The target, a HEAT repeat domain-containing protein or one domain of it: MPDNVGSWKPGPRVTELLFVDFDGLTADPDDVISDGLDGGYRERTKALREVLRDPGEDPAGRFLACVALTRWGDPVGYETVVQGAGSPESVPWRGAAYDRLYGHDDTFGVLADAVGDSSDMVEERGTADQRLEAAASLLNVADRVPFDRHISSLLHQDVVAACPDVIKATVARGVVRLTEESPRHDLGLQLALLIEAVGRVDRSWSEEAACHLAAAHPGERALKELSADRDGLPLG

The starting binder, a nanobody: QVQLVESGGGLVRTGGSLRLSCAASGSISYGYRWKWYRQAPGLQREWIATIKFPIWIYYASSVEGRFTGSRENEETVYLYLNNLEPEDTAVYYCEVRGRPGRESYWGQGTQVTVSS

The two are predicted to dock like this:
């Protein structure tokens, strides 16, 4: 018997904007977003902003609009990411992409991918600073919000260089959470990936943070990451 | 390096059902999309479904309501084909595709033949 994963149907605007490619053929949203990178985004940006800002539009459709705009380096996409990171429990699409295998909402991870990947658009769009702000906002809540491995999409060299103190503070708060709580998502993995990234610019801090994280019982995936990154260096 | 193997194709009569599977022989990063396509003789390849974890499934209108995608685990997805018609006769392909601008992996396809 099929595992009856509910099929969501886009409304008419989202269908036209994200399920029909620039040649008029049926496509999925990620293919439309990819095709738009070559300038096609100019044709659809205004309408997608209207979808994103419309509270009457289905939350999943608004989420896809945010993903597309952000991936295309659009300021309204980045602004929406910053606002969502400021109040993660209040985003209109909360829970829309729940991952049953890992038990968490994946919508912020998908937005992290869009922010990180948009590095190839920001020169053309003039939005490099807005991308860094959105990335910093997401990194600032990584002790509370699940990203799983999607957190790595934010960890481009320019982001890490611009935001090392934000990342360090997030790791510090996250380690405290692991010692005092039992988060339902794999917080340890996210913290390990953050520690690895900062180690590229501050190895001494990274080595100390890895020891603190390991002592907080962060889970097997986190320990595996810490072990591989240190290349045999002792923890402690 | 990921290799994909589709299976479950075959000959079925009009109105019948099949379950196709796509299995990876290697680790697939979380966040990839699993896509199904089909190609009938002499026609262009047609996108028919995308399974994007965790629960996003998109269908082409030509198969909506008749085909159902699902995820077994991180390495295997299914496509259930119901109420099959002769027009559904095609080679069905699975693709695992990364985010926009990233690489993808393809299976070799499995033949579905629907007789009158």
């Amino acid at each position: 018997m099929p595992d009856n994963v509910g099929s969501w149907k886009p409304g008419p605007r989202v269908t036209e904007l994200l399920f029909v490619d620039f040649d008029g053929l049926t496509a999925d949203p990620d293919d439309v977003i990819s095709d738009g990178l070559d300038g096609g985004y100019r044709e659809r940006t205004k309408a997608l902003r209207e979808v994103l800002r419309d509270p009457g539009e289905d939350p999943a459709g608004r989420f896809l609009a945010c993903v597309a705009l952000t991936r295309w380096g659009d300021p309204v996409g980045y602004e929406t990411v910053v606002q969502g990171a400021g109040s993660p429990e209040s985003v209109p699409w909360r829970g829309a992409a729940y991952d049953r295998l890992y038990g968490h909402d994946d919508t912020f991870g998908v937005l992290a991918d869009a922010v990180g990947d948009s590095s190839d658009m920001v020169e053309e769009r003039g939005t490099a600073d807005q991308r860094l702000e959105a990335a910093a906002s997401l990194l600032n809540v990584a002790d509370r919000v699940p990203f799983d491995r999607h957190i790595s999409s934010l960890l481009h060299q320019d982001v890490v260089a611009a935001c090392p103190d934000v990342i360090k503070a997030t790791v510090a708060r996250g380690v405290v959470r692991l010692t005092e709580e039992s988060p339902r998502h794999d917080l340890g993995l996210q913290l390990a990936l953050l520690i690895e990234a900062v180690g590229r610019v501050d190895r001494s801090w990274s080595e100390e943070a890895a020891c603190h994280l390991a002592a907080a019982h962060p889970g097997e995936r986190a320990l595996k990451e810490l072990s591989a990154d240190r290349d045999g260096l002792p923890l402690g | 390096q990921v290799q994909l193997v589709e299976s479950g194709g075959g000959l079925v009569r009009t109105g019948g059902s099949l379950r196709l599977s796509c299995a990876a022989s290697g680790s697939i990063s979380y966040g990839y999309r699993w896509k199904w396509y089909r190609q009938a003789p002499g026609l262009q390849r047609e996108w028919i479904a995308t399974i994007k974890f965790p629960i996003w499934i998109y269908y082409a209108s030509s198969v909506e309501g008749r085909f159902t995608g699902s995820r077994e685990n991180e390495e295997t997805v299914y496509l259930y084909l119901n109420n099959l018609e002769p027009e559904d006769t095609a080679v069905y392909y699975c693709e695992v595709r990364g985010r926009p601008g990233r690489e993808s992996y393809w299976g070799q396809g499995t033949q579905v033949t629907v007789s009158s």

The site spans both helices and loops of the target. It includes an acidic cluster of Asp28, Asp30 and Asp31, a hydrophobic patch around Trp8, Phe19, Ala60, Phe63 and Leu64, a loop from Ala96 to Tyr102, and further carboxylates at Asp106, Asp113 and Asp117. Residues are numbered sequentially along each chain, without an antibody scheme.

All structures and binding changes here come from a computational model judging predicted interfaces, and none is measured. Each mutant is compared with the parent sequence, meaning the best design up to that point.

When F53R is put into the binder, predicted affinity for the target falls. Phe53, in CDR2, only grazes the target's Asp106, and arginine might seem a natural partner for that carboxylate. Yet the mutant cannot be placed on the target with confidence, so no contacts are available to explain the loss. Phe53 stays.

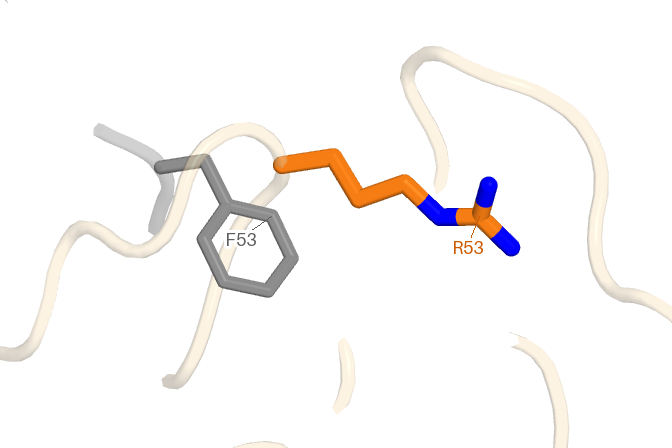
The F53R site, with no target residue near enough to draw; in close-ups the old side chain is gray, the new one orange and target residues blue. Dashes in these pictures mark polar contacts in a single prediction; some don't hold up in repeat predictions, and the text doesn't count them.

The predicted effect of P100R+R102Y on binding is favorable. In CDR3, Pro100 rests against the target's Asp30, Ile33 and Ser34, whereas its arginine replacement lies against Asp117. Binder position 102 gives up its salt bridge to that same aspartate, and Phe53 picks up the target's Leu101. Position 100 may be the better place from which to present a positive charge, though the mutations are not separated. Both are carried forward.

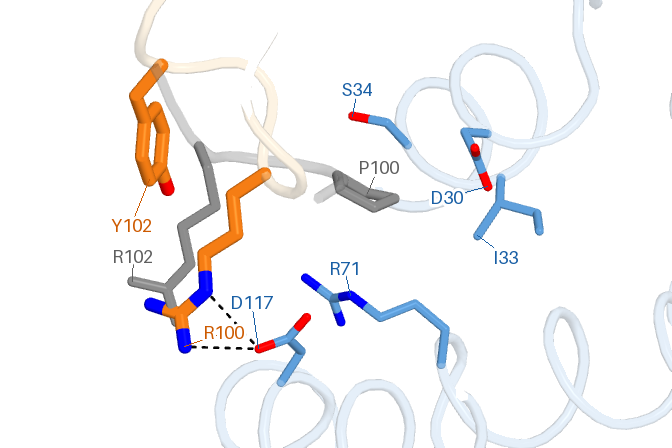
P100R+R102Y, with target Asp30, Ile33, Ser34 and Asp117.

The I57V mutant should bind the target about as well as the parent sequence does. Ile57 of CDR2 brushes the target's Gly6 and Trp8, and valine, one carbon shorter, makes no lasting contact. So marginal a touch apparently matters little, and small gains at the binder's Tyr30 and Glu74 bring no net benefit. Isoleucine is retained.

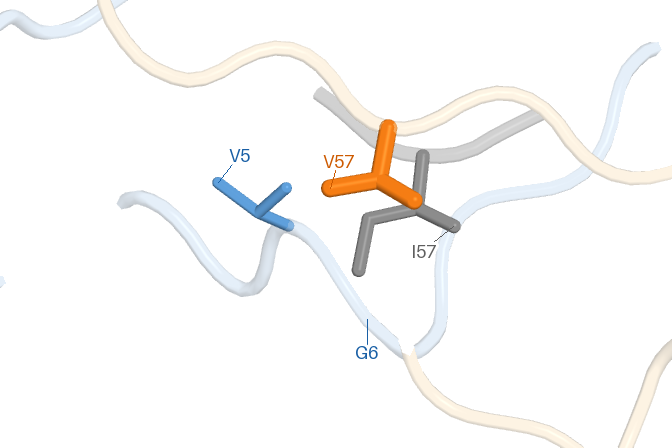
I57V, with target Val5 and Gly6.

One would expect the K35H mutant to bind the target far more weakly than the parent sequence. Lys35 of CDR1 forms salt bridges with the target's Asp28 and Asp31, and with histidine no reliable binding arrangement emerges. Histidine is shorter and mostly uncharged at neutral pH, so it probably cannot satisfy these closely spaced carboxylates. The lysine stays.

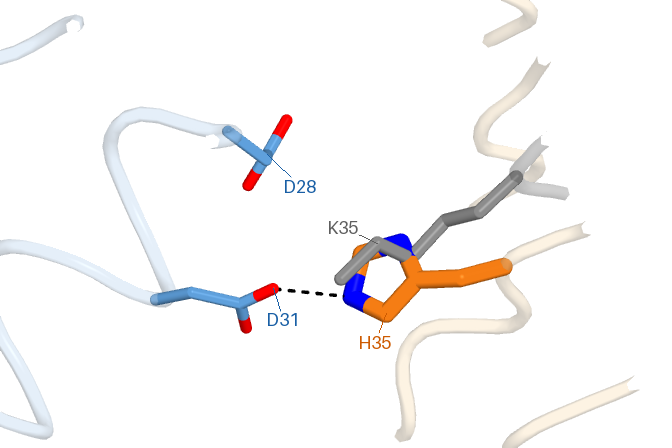
K35H, with target Asp28 and Asp31.

For I55G+Y58W, the prediction is that binding stays about the same. In CDR2, glycine surrenders Ile55's packing against the target's Arg100, while Trp58 covers the same target residues as the tyrosine: Trp8, Phe19, Pro29 and Leu64. The larger ring fits, but here it reaches nothing new. Neither mutation is kept from this mutant.

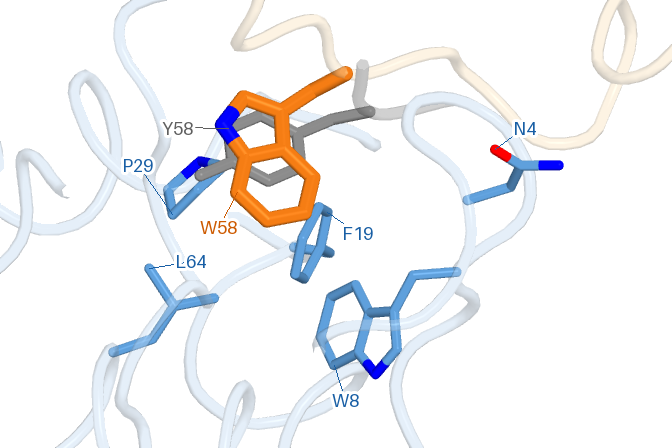
Y58W, with target Trp8, Phe19, Pro29 and Leu64.

With P54N in the binder, modelled affinity rises. Pro54 of CDR2 lies against the target's Tyr98 and Asp99, while asparagine meets Leu101, taking over that contact from the binder's Phe53. Replacing proline frees the backbone and supplies an amide able to hydrogen bond, which may suit this partly polar target loop. P54N joins the parent sequence.

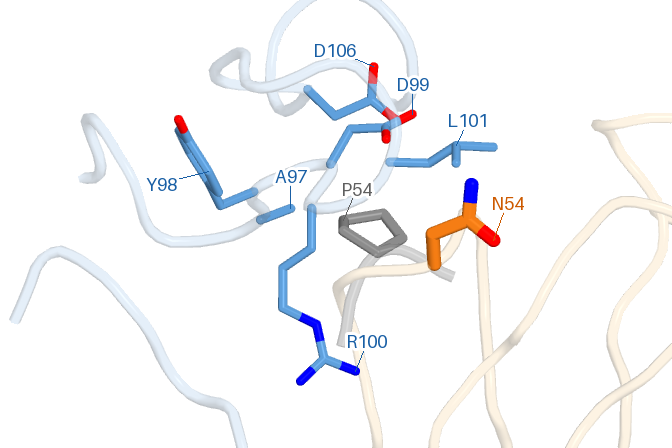
P54N, with the target loop from Ala97 to Leu101 and Asp106.

The computed effect of T50H is severely detrimental. Thr50 of CDR2 sits against the target's Asp28 and hydrogen bonds to it, and the histidine mutant yields no trustworthy complex. A small hydroxyl-bearing side chain seems well matched to this spot, where a ring could crowd the neighboring salt bridges. Threonine remains.

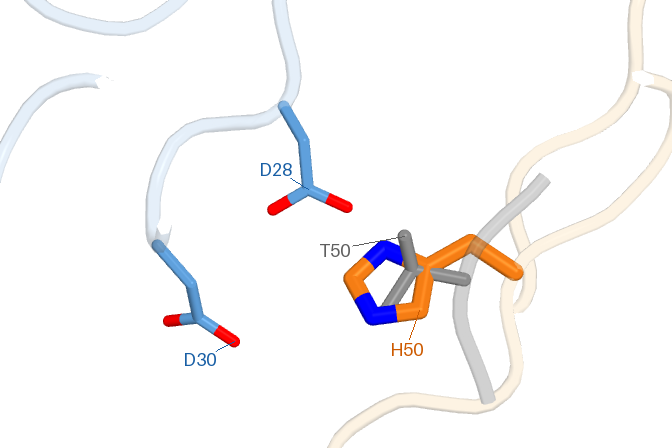
T50H, with target Asp28 and Asp30.

The Y58W mutant should bind the target more avidly than the parent sequence. Tyr58 now touches the target's Phe19, Pro29 and Leu64, whereas tryptophan spans Trp8, Phe19, Asp28, Pro29 and Asp30. Its broader ring plausibly links the hydrophobic patch to the edge of the acidic cluster. The earlier neutral result came alongside I55G and before P54N, so context may matter. Trp58 is adopted.

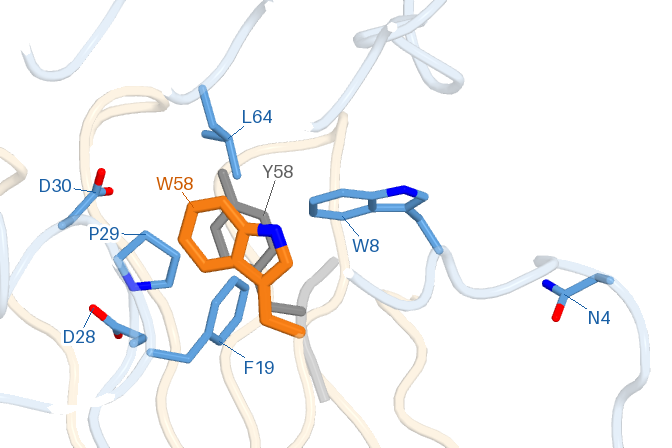
Y58W, with target Trp8, Phe19, Asp28, Pro29, Asp30 and Leu64.

Compared with the parent sequence, I28V+G98Y is expected to bind much more weakly. Neither binder position, in CDR1 and CDR3 respectively, holds the target before or after. The losses lie elsewhere: the binder's Arg33 loses its salt bridge to Asp28, and Asn54 its hydrogen bond to Asp99. An indirect change in loop shape is possible, but cannot be pinned on either mutation. Both are dropped.

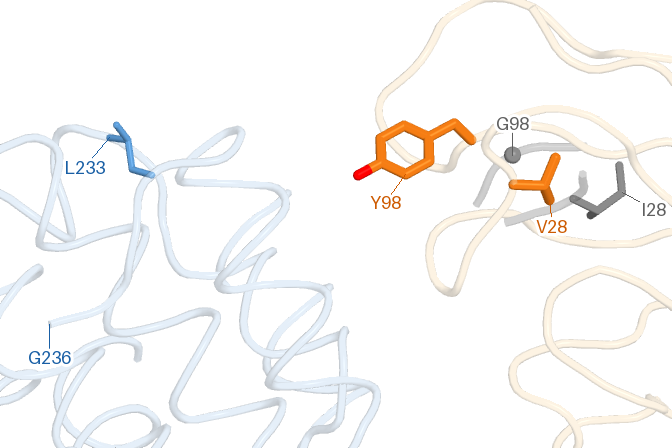
I28V+G98Y, with target Leu233 and Gly236.

For G31Q+I55G, the model indicates better binding. Position 31 of CDR1 makes no stable contact as either residue, and Gly55 gives up isoleucine's packing on the target's Ala97, Tyr98, Asp99 and Asp106. The binder shifts, so that Asn54 hydrogen bonds to Asp106 instead of Asp99 and Trp56 gains the target's Trp8. Removing bulk may let CDR2 seat better, although Gln31 could also contribute. Both pass into the parent sequence.

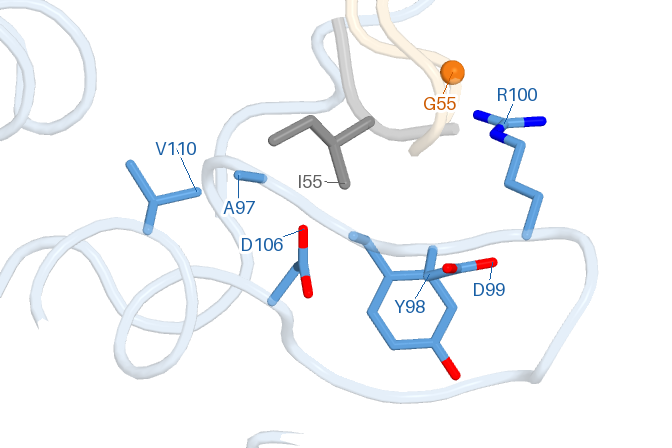
I55G, with target Ala97 to Arg100, Asp106 and Val110.

When K35N+T50Y+G55Y+R97H is introduced, predicted affinity falls sharply. The binder's Asn35 and His97 lose the salt bridges that lysine made to Asp28 and Asp31 and arginine made to Asp31. The new tyrosines do find partners, Tyr50 hydrogen bonding to the target's Asp30 and Tyr55 to Asp106, but the binder moves and framework Trp47 loses packing. New neutral contacts seem a poor exchange for charge pairing at the acidic cluster. The set is discarded.

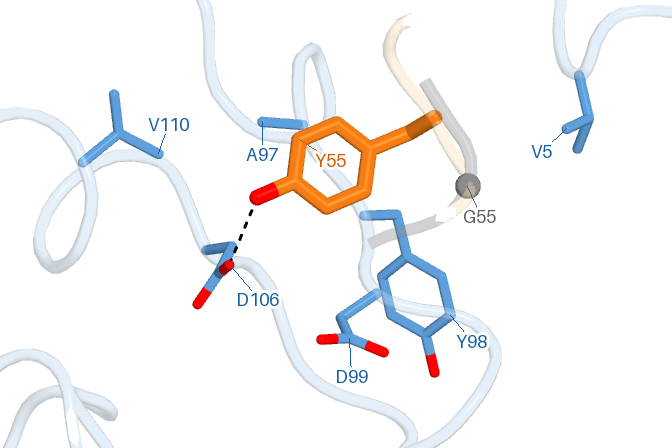
G55Y, with target Ala97, Tyr98, Asp99, Asp106 and Val110.

The modelled effect of G26K+S29A+Y30L+Y102F is detrimental. Binder positions 26, 29 and 102 have little or no contact either way. Tyr30 of CDR1, however, lies against the target's Arg149 and His150 and hydrogen bonds to the Arg149 backbone, all of which leucine forfeits. That is the likeliest cause, though it is not isolated. The parent sequence is unchanged.

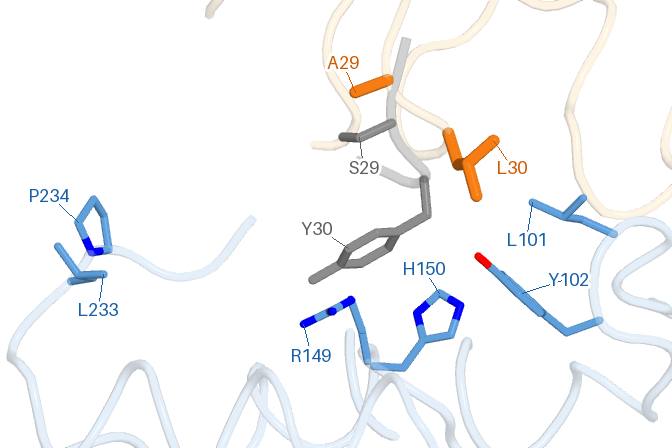
Y30L+S29A, with target Leu101, Tyr102, Arg149 and His150.

The W56F mutant should bind less avidly than the parent sequence. Trp56 of CDR2 nestles among the target's Trp8, Ala60, Phe63, Leu64 and Ala97, and phenylalanine retains only Trp8. Aromatic character alone appears insufficient, as the smaller ring does not fill this hydrophobic pocket. Tryptophan is kept.

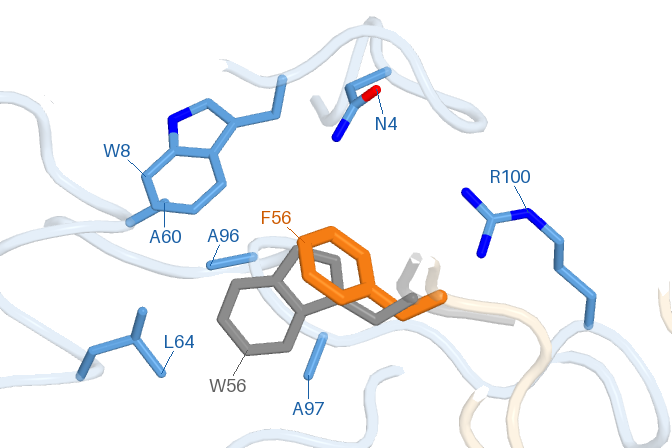
W56F, with target Trp8, Ala60, Leu64 and Ala97.

One would expect Y102K to bind the target more weakly than the parent sequence. The binder's Tyr102 just skims the target's Asp120, and lysine forms no salt bridge there. The binder's Trp47, Asn54 and Trp58 each lose some packing, for reasons the local contacts do not reveal. The mutation is set aside.

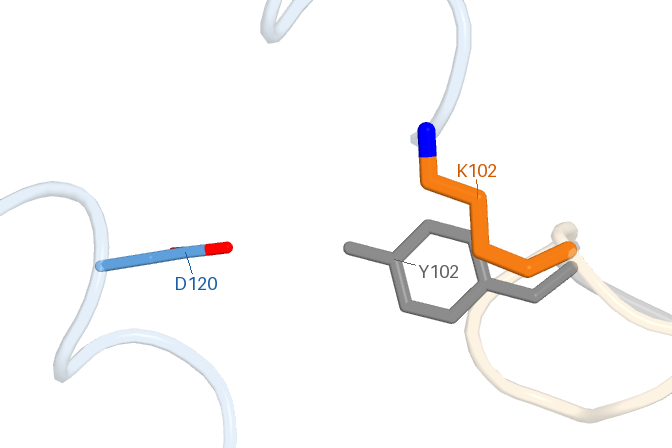
Y102K, with target Asp120.

For Y59K+R97K+G98H+Y102K, the prediction is improved binding. The binder's Lys97 preserves arginine's salt bridge to Asp31, Lys59 stays at the fringe near the target's Gly6, Trp8 and Phe19, and His98 and Lys102 hold nothing. The gains are in the framework: Thr68 hydrogen bonds to the target's Gly6 backbone, and Arg71 pairs with Asp99 and packs against Leu101. Since Y102K alone is unfavorable, the benefit presumably needs the other mutations. The whole set is carried forward.

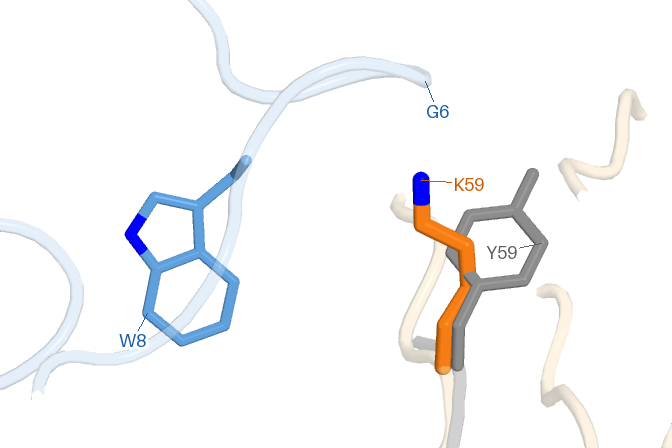
Y59K, with target Gly6 and Trp8.

With Y30S+I57G in the binder, computed affinity drops steeply. Serine abandons Tyr30's packing on the target's Arg149 and His150, and glycine loses Ile57's contact with Gly6. The binder's Trp56 also slips from Trp8 and Ala60, and Arg33 from Asp28. Valine was tolerated at 57, but glycine may leave CDR2 too flexible, compounding the loss of the tyrosine. Neither is kept.

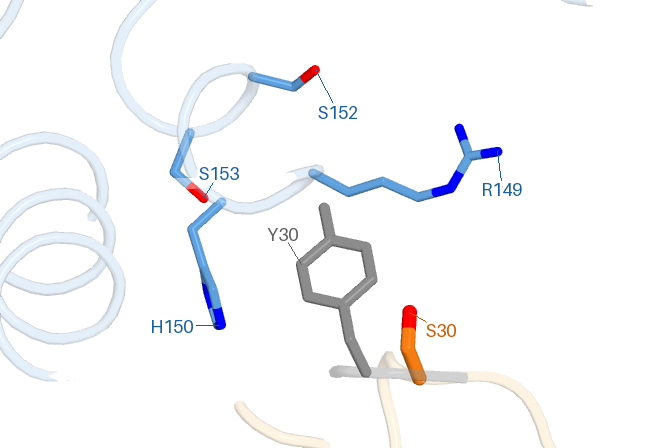
Y30S, with target Arg149, His150, Ser152 and Ser153.

The predicted effect of W56F on this newer parent sequence is strongly detrimental. Tryptophan touches the target's Asn4, Trp8, Ala60, Phe63, Leu64 and Ala97, while phenylalanine reaches only Gly6 and Trp8. The binder's Thr68 hydrogen bond and Arg71 salt bridge disappear too, suggesting that a filled pocket helps position the framework. Trp56 stays.

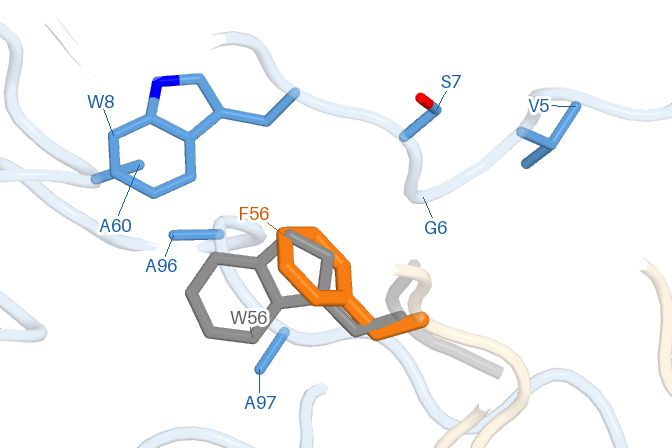
W56F, with target Gly6, Trp8, Ala60 and Ala97.

The best design overall carries G31Q+P54N+I55G+Y58W+Y59K+R97K+G98H+P100R+R102K. Its interface is modelled with confidence, and it is predicted to bind far better than the starting nanobody.

Its sequence: QVQLVESGGGLVRTGGSLRLSCAASGSISYQYRWKWYRQAPGLQREWIATIKFNGWIWKASSVEGRFTGSRENEETVYLYLNNLEPEDTAVYYCEVKHRRGKESYWGQGTQVTVSS

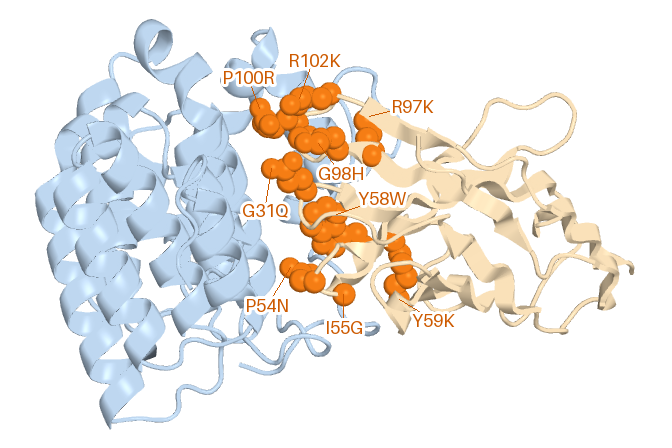
The final complex, with the target pale blue, the binder pale orange and side chains that differ from the start as orange spheres.

Against this target, the predictions favor positive charge aimed at the acidic cluster of Asp28, Asp30 and Asp31. The binder supplies it through Lys35 and a lysine or arginine at 97, with the small hydrogen-bonding Thr50 alongside. Its Arg33 and Lys52 also pair with the cluster, though neither is varied here. Further along the site, binder arginines at 99 and 100 serve the target's Asp113 and Asp117.

The predictions also favor large aromatic side chains on the binder: Trp56 in the pocket lined by Ala60, Phe63 and Leu64, Trp58 over Phe19 and Pro29, and probably Tyr30 against Arg149 and His150. Facing the target loop around Asp99, they prefer Asn54, with glycine at 55 accepted as part of a favorable pair. They argue against neutralizing binder positions 35 or 97, placing a ring at 50, shrinking 56 or 30, and exchanging Phe53 for arginine merely because a carboxylate lies nearby.